# An antibody Fv against an SRPBCC family protein

## The starting interface

The starting design is an antibody Fv docked against helices and loops of an SRPBCC family protein. All structures and outcomes here reflect a prediction model's view of the interface, not laboratory measurements.

Target: MPRVERKIEIDAARGNVFEILDDTHMGPKWNLAATEVNEISEGKFAVKSTVGDFTTIRTETIENEKISLKIEGGIFTSMGYILTPKGDKVEATIWGEFDDEKNEKLLLKAGEILLESLKRYAEFLEVGGNPEDFNKKQITVAP

Starting design: VH: EVQLLESGGDLIQPGGSLRLSCAASGVNVDDLELSWVRQAPGKGLEWVSIIDYDGDTYYADSVKGRFTISRDNSKNTLYLQMHSLRAEDTAVYYCARYRKLSGFKVWGKGTTVTVSS VL: DIVMTQSPSFLSASVGDRVTITCRASQGINSRLAWYQQKPGKAPKLLIQAASYLRSGVPSRFSGSGSGTEFTLTISSLQPEDFATYYCQQNNGYPLTFGQGTKVEIK

Modelled complex:
Amino acid sequence: MPRVERKIEIDAARGNVFEILDDTHMGPKWNLAATEVNEISEGKFAVKSTVGDFTTIRTETIENEKISLKIEGGIFTSMGYILTPKGDKVEATIWGEFDDEKNEKLLLKAGEILLESLKRYAEFLEVGGNPEDFNKKQITVAP
Amino acid sequence: EVQLLESGGDLIQPGGSLRLSCAASGVNVDDLELSWVRQAPGKGLEWVSIIDYDGDTYYADSVKGRFTISRDNSKNTLYLQMHSLRAEDTAVYYCARYRKLSGFKVWGKGTTVTVSS
Amino acid sequence: DIVMTQSPSFLSASVGDRVTITCRASQGINSRLAWYQQKPGKAPKLLIQAASYLRSGVPSRFSGSGSGTEFTLTISSLQPEDFATYYCQQNNGYPLTFGQGTKVEIK
């Protein structure tokens, strides 16, 4: 099965980065690739995104380390996040699995956008930034 | 799913010592930030102590020097060792999971400590 | 220490009423404010994180607002199960501190 993977280093506590990812309903606040996220039932969310509409279903959670999702109705079948300690920083990995190899480039780009969004938000919060001041579409300077 | 269960609350005389336990399930205690929060009869909530991911500990001024928070990963348990107990330490003691961006997400049912002569 | 002051300390209301509880911080807390509901004999329950974000499973009649030092919890149409004590709490820095509580009782 075709698979894509992207990584980024984030200068924030691993538990805080995990909390951002774990709070699925908060995705539109920080993620440029997500425009709407609505809970359907516990662990199941409808997502509108730059790669189309789909449903996520939480399949695995390992605290501070890993989140895995089954995908229904989109151009991919599964995705997840992995957080790896890197000294005093954390490496965030996003991966996605899909059937049609023509979607590889689009999914790689969406993953990059998500990871850059995650980094900006997590680092903004880490230095005391006010969540209400964060604009995901613009560079936001923490006070 | 994280679940927390406190035990060890008792009736004790002023100046005495007591150790509270909080058994965790569904996750390893060293992956969590865990806190003790207490509530005196008829009163509000008061934060007592926390141990973070790195094992660093913090205490409210009212208990500093008398209480020690710790965890034992082999038993998946958080502890609060209390010394030099005073009447004002009388409370229900909750074990709670802390998330820096959210607050206290998961709470135990509490254990009651009564300090009375 | 960041002092959290709730108003009112006590509130009498009827089912269907709009209820507003305020919480003032002694300094700015970067909207790192949580709201809890506690019923007699029970542990507190987290309702709202980051001043305005409802926890999953919390009824939509609950809402939070505010910034800087002034924050509000609103219940748009009070239900029988909403009679409880409500606490705000800042999680901007140690020591973590709670407001003194607001007890909402049947009129």

Binder residues carry H: (heavy) or L: (light) and are numbered sequentially along each chain; unprefixed residues are the target's. CDR-H3 lies against the helix bearing Glu19, with H:Arg97 salt-bridged to Glu63 and H:Arg99 to Asp22 and Glu63. CDR-H1 also meets Glu63, while the light chain reaches Asp23 and the stretch from Leu125 to Asn130. Each design is compared with the incumbent, the best so far.

## CDR-H1 and CDR-L1

Design 1 changes H:glutamate 33 to serine in CDR-H1, and the modelled interface improves. Neither side chain holds a steady target contact, so the effect is probably indirect. H:Leu101 gains Asn16, L:Tyr53 gains Pro131, L:Asn30 moves from Asn130 to Gly128, and H:Val27 leaves Glu63. This becomes the incumbent.

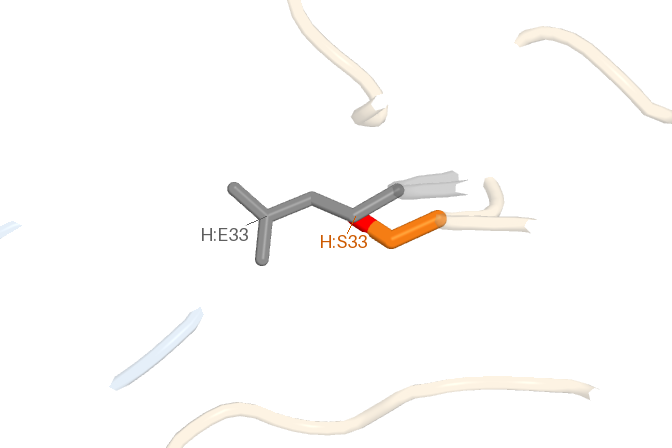
H:glutamate 33 to serine, with the old side chain gray and the new orange; target residues, blue in the close-ups, are too distant to appear here. Dashes in these pictures mark polar contacts in a single prediction; a bond that most other predictions lack is treated as absent in the text.

Design 2, L:asparagine 30 to glycine in CDR-L1, scores below the incumbent. Asparagine rests against Gly128, whereas glycine makes no lasting contact, suggesting that this small patch of packing is useful.

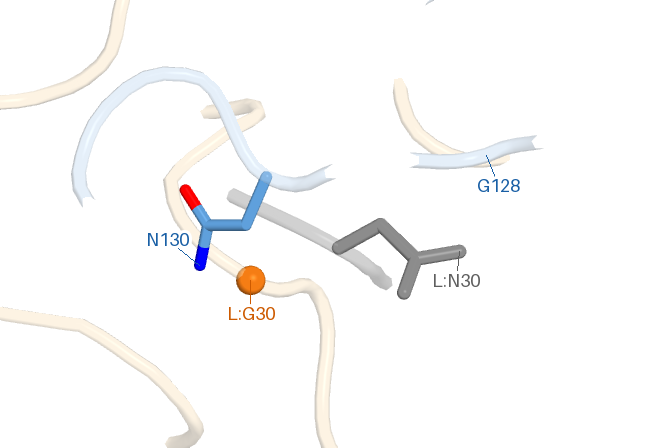
L:asparagine 30 to glycine, beside Gly128 and Asn130.

In design 3, H:aspartate 31 to serine is predicted to be neutral. Both residues lie against Glu63 and hydrogen-bond to Asn64 through their backbone, which needs no particular side chain. Aspartate stays.

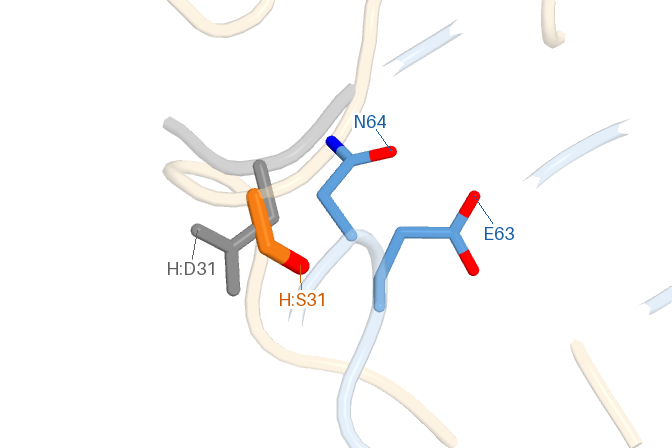
H:aspartate 31 to serine, beside Glu63 and Asn64.

## CDR-H3 and the light-chain loops

Design 4 takes H:leucine 101 to valine in CDR-H3 and is expected to reduce affinity sharply. Leucine nestles against Asn16, Glu19, Ile20 and Leu125, and its backbone hydrogen-bonds to Glu19. With valine, the model cannot place the binder reliably. The shorter side chain may fail to reach the hydrophobic surface.

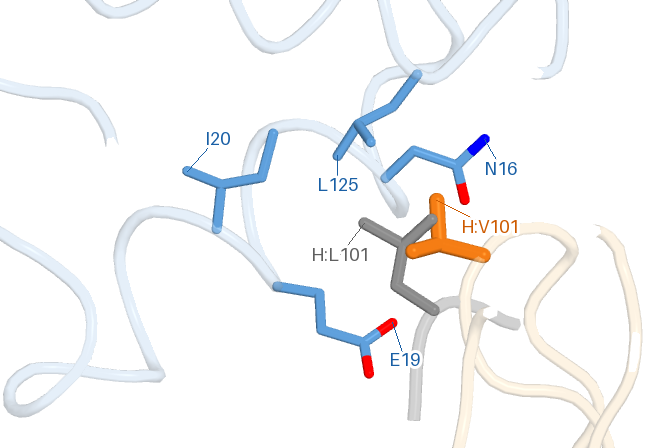
H:leucine 101 to valine, with Asn16, Glu19, Ile20 and Leu125.

Design 5, L:leucine 54 to aspartate in CDR-L2, scores level with the incumbent and is not kept. Its backbone hydrogen bond to His25 disappears, as do the links from H:Lys105 and L:Gln49 to Asp23. H:Asp54 gains a salt bridge to Arg14, while H:Asp31 nears the like-charged Glu65. These changes may cancel.

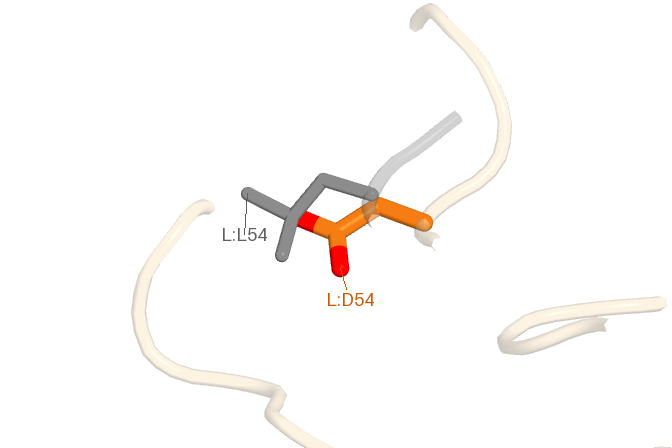
L:leucine 54 to aspartate, with no target residue near enough to draw.

Design 6 pairs H:leucine 101 to lysine with L:arginine 32 to tryptophan, and is predicted to destabilize the complex severely. No dependable pose emerges. Lysine would bring charge to leucine's partly hydrophobic site, and tryptophan replaces a CDR-L1 arginine that hydrogen-bonds to the backbone of Leu125 and Gly129. Either edit, or both, could be responsible.

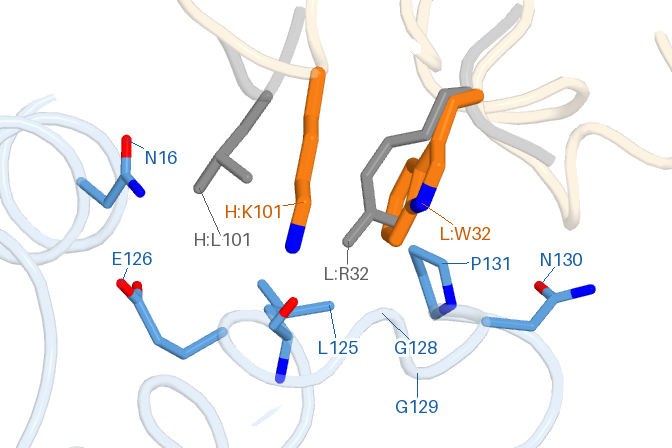
H:leucine 101 to lysine and L:arginine 32 to tryptophan, laid onto the earlier pose near Asn16, Leu125, Glu126 and Gly128 through Pro131.

Design 7 combines H:lysine 100 to glutamine with L:serine 31 to alanine, and is expected to enhance affinity greatly. Lysine only grazes Asn16 and Glu19, whereas glutamine's amide hydrogen-bonds to Asn16. Alanine replaces serine's hydrogen bond to Asn130 with packing. Arg14 now meets H:Tyr53 and salt-bridges to H:Asp54, L:Arg32 switches from Gly129 to the Glu126 backbone, and H:Lys105 and L:Gln49 release Asp23. Credit cannot be divided between the edits, and both enter the incumbent.

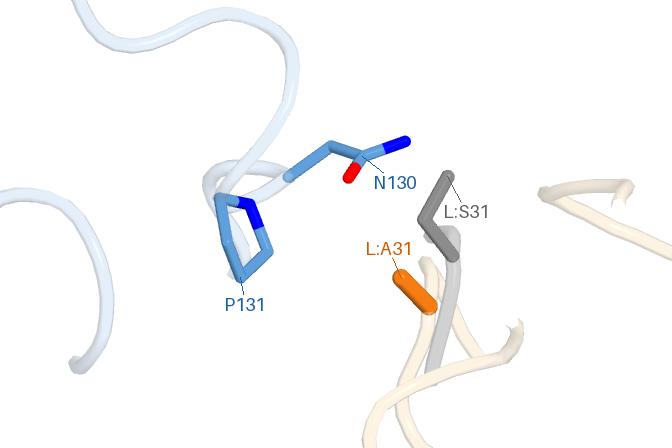
L:serine 31 to alanine, beside Asn130 and Pro131.

With L:tyrosine 53 to isoleucine in CDR-L2, design 8 scores about the same as the incumbent. Tyrosine hydrogen-bonds to Asp23 and lies against it and Met26. Isoleucine touches Pro131 instead, and H:Leu101 picks up Leu125. The trade appears even, and tyrosine remains.

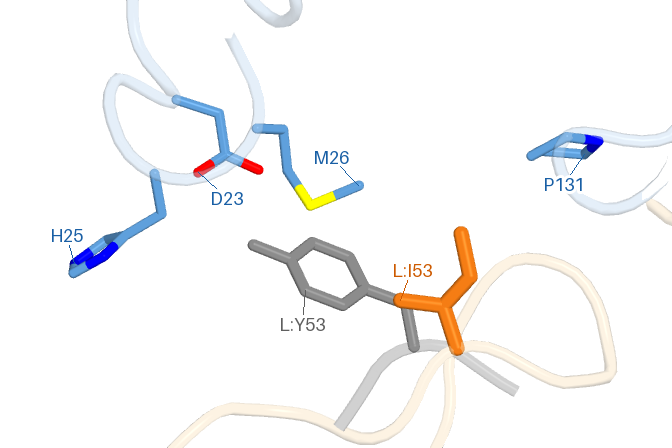
L:tyrosine 53 to isoleucine, among Asp23, His25, Met26 and Pro131.

## CDR-H2, CDR-H3 and the Leu125 helix

Design 9 changes H:tyrosine 53 to arginine and H:leucine 101 to phenylalanine, and the modelled interface deteriorates. In CDR-H2, tyrosine covers Arg14, Gly15 and Asn64. Arginine keeps the Gly15 packing, hydrogen-bonds to Asn16 and salt-bridges to Glu19. Phenylalanine retains leucine's contacts and adds Leu125.

However, the pose shifts, breaking the links from H:Asp54 to Arg14, H:Gln100 to Asn16 and the H:Ser102 backbone to Glu19. These losses may outweigh the new contacts, though neither edit is isolated.

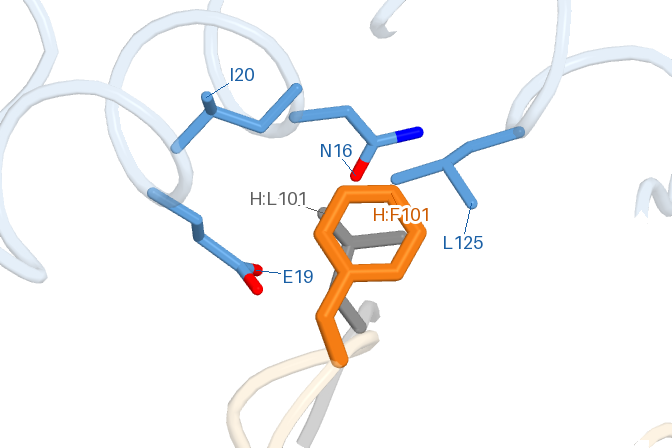
H:leucine 101 to phenylalanine, with Asn16, Glu19, Ile20 and Leu125.

Design 10, L:arginine 32 to tyrosine, scores far below the incumbent. Arginine hydrogen-bonds to the backbone of both Leu125 and Glu126, while tyrosine keeps only Leu125. The contacts of H:Tyr53 with Arg14 and L:Tyr53 with Asp23 also weaken. Arginine's positive charge and multiple donors probably suit the carbonyls at this helix end better than a single hydroxyl.

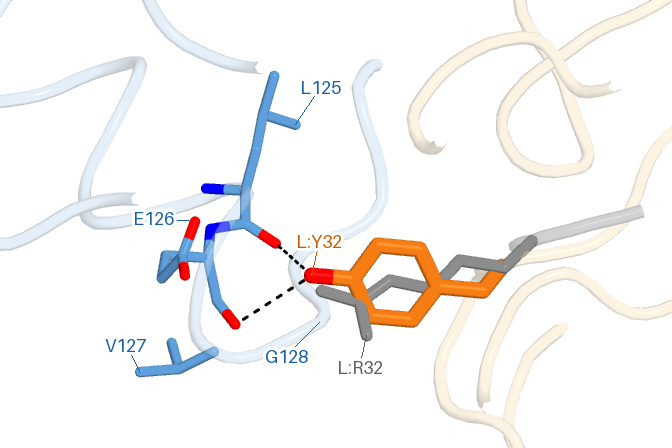
L:arginine 32 to tyrosine, beside Leu125 through Gly128.

In design 11, H:leucine 101 to serine is predicted to be strongly deleterious. Leucine's packing against Asn16, Glu19 and Ile20 gives way to an uncertain pose. Together with valine, this suggests that the site needs a sizeable nonpolar side chain.

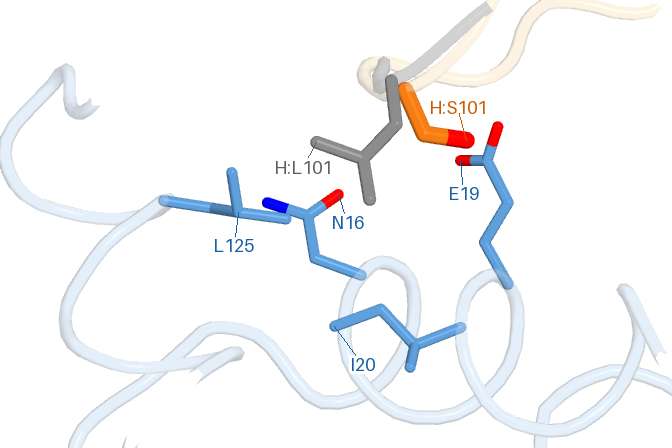
H:leucine 101 to serine, laid onto the earlier pose with Asn16, Glu19, Ile20 and Leu125.

## The Glu63 loop and the flanks of the site

Design 12 turns H:leucine 32 to glycine, and the modelled interface deteriorates drastically. Leucine sits against Glu63; with glycine, no convincing placement is found. The edit may both remove packing and loosen CDR-H1.

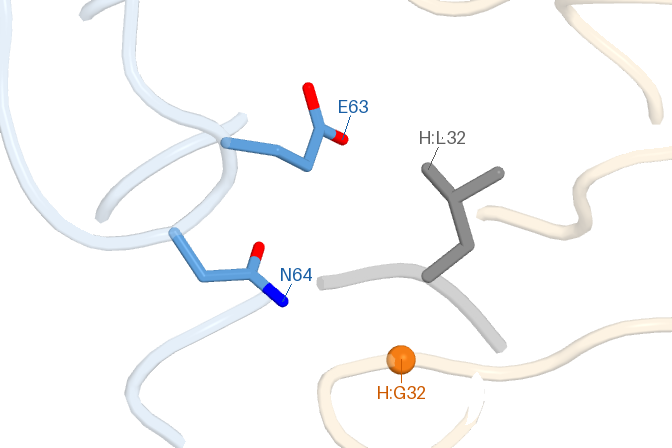
H:leucine 32 to glycine, near Glu63 and Asn64.

Design 13, L:arginine 32 to valine, is expected to reduce affinity greatly. Both backbone hydrogen bonds, to Leu125 and Glu126, vanish without replacement. Valine is short and has no side-chain donor, which supports the reading of the tyrosine variant.

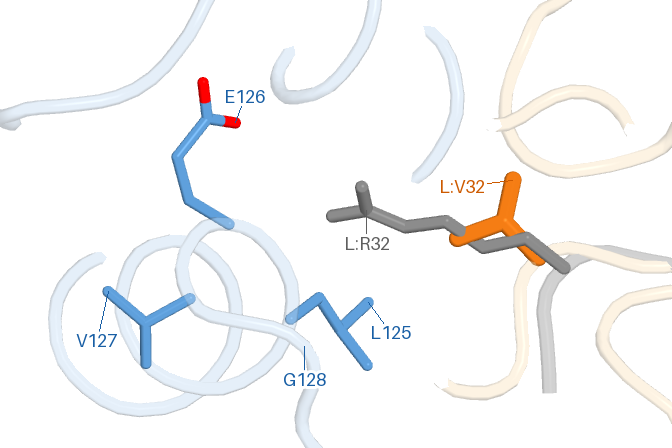
L:arginine 32 to valine, beside Leu125 through Gly128.

For design 14, H:aspartate 31 to arginine is predicted to be neutral. Arginine turns an unfavorable charge pairing with Glu65 into a salt bridge, touches Ile62 and Glu63, and preserves the backbone bond to Asn64. The contacts do not explain why this brings no gain. Aspartate is retained.

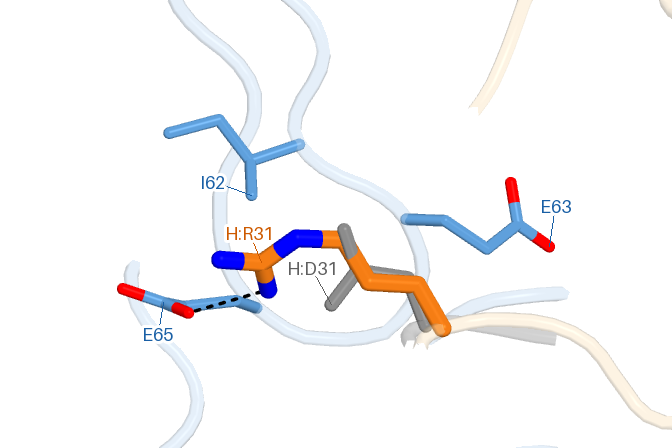
H:aspartate 31 to arginine, with Ile62, Glu63 and Glu65.

Design 15 changes H:lysine 105 to aspartate in CDR-H3 and is predicted to be beneficial. Lysine has already lost Asp23, and aspartate makes no steady contact either. H:Gln100 gains a backbone hydrogen bond to Glu19, so the loop may settle differently, but the cause is unclear. The edit is kept.

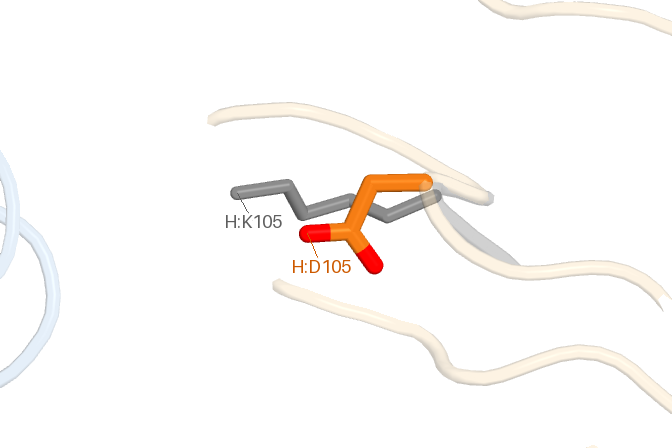
H:lysine 105 to aspartate, with no target residue close enough to show.

## The resulting interface

Design 15 is the overall best, scoring far above the start with a confidently predicted interface. It carries H:Ser33, H:Gln100, H:Asp105 and L:Ala31.

Final design: VH: EVQLLESGGDLIQPGGSLRLSCAASGVNVDDLSLSWVRQAPGKGLEWVSIIDYDGDTYYADSVKGRFTISRDNSKNTLYLQMHSLRAEDTAVYYCARYRQLSGFDVWGKGTTVTVSS VL: DIVMTQSPSFLSASVGDRVTITCRASQGINARLAWYQQKPGKAPKLLIQAASYLRSGVPSRFSGSGSGTEFTLTISSLQPEDFATYYCQQNNGYPLTFGQGTKVEIK

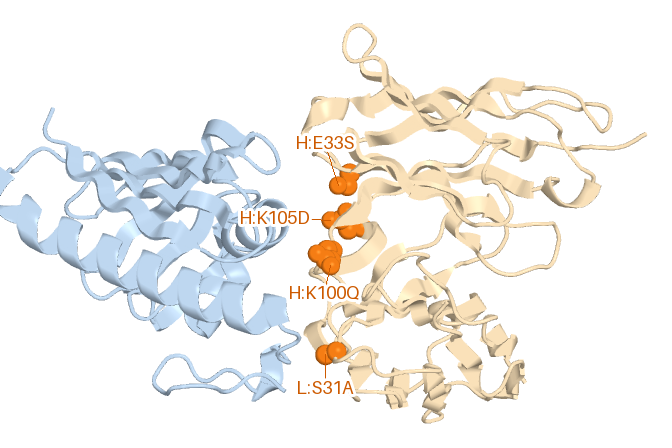
The final complex, with the target pale blue, the binder pale orange and side chains that differ from the start as orange spheres.

The predictions favor leucine at H:101 against Asn16, Glu19 and Ile20, leucine at H:32 against Glu63, and arginine at L:32 bonding to the Leu125 and Glu126 backbone. H:Arg97 and H:Arg99 complement the acidic patch at Asp22 and Glu63, although neither is tested by an edit.

Around this core, the model prefers asparagine at L:30 and, as a pair, glutamine at H:100 with alanine at L:31. The best design also keeps H:Tyr53 and H:Asp54 against Arg14. Serine at H:33 and aspartate at H:105 appear to help indirectly, while H:31, L:53 and L:54 tolerate the substitutions tried.

The predictions argue against shrinking either leucine, removing the side chain at L:30, or replacing L:Arg32 with tyrosine or valine. They also caution that an added salt bridge does not by itself make a better design.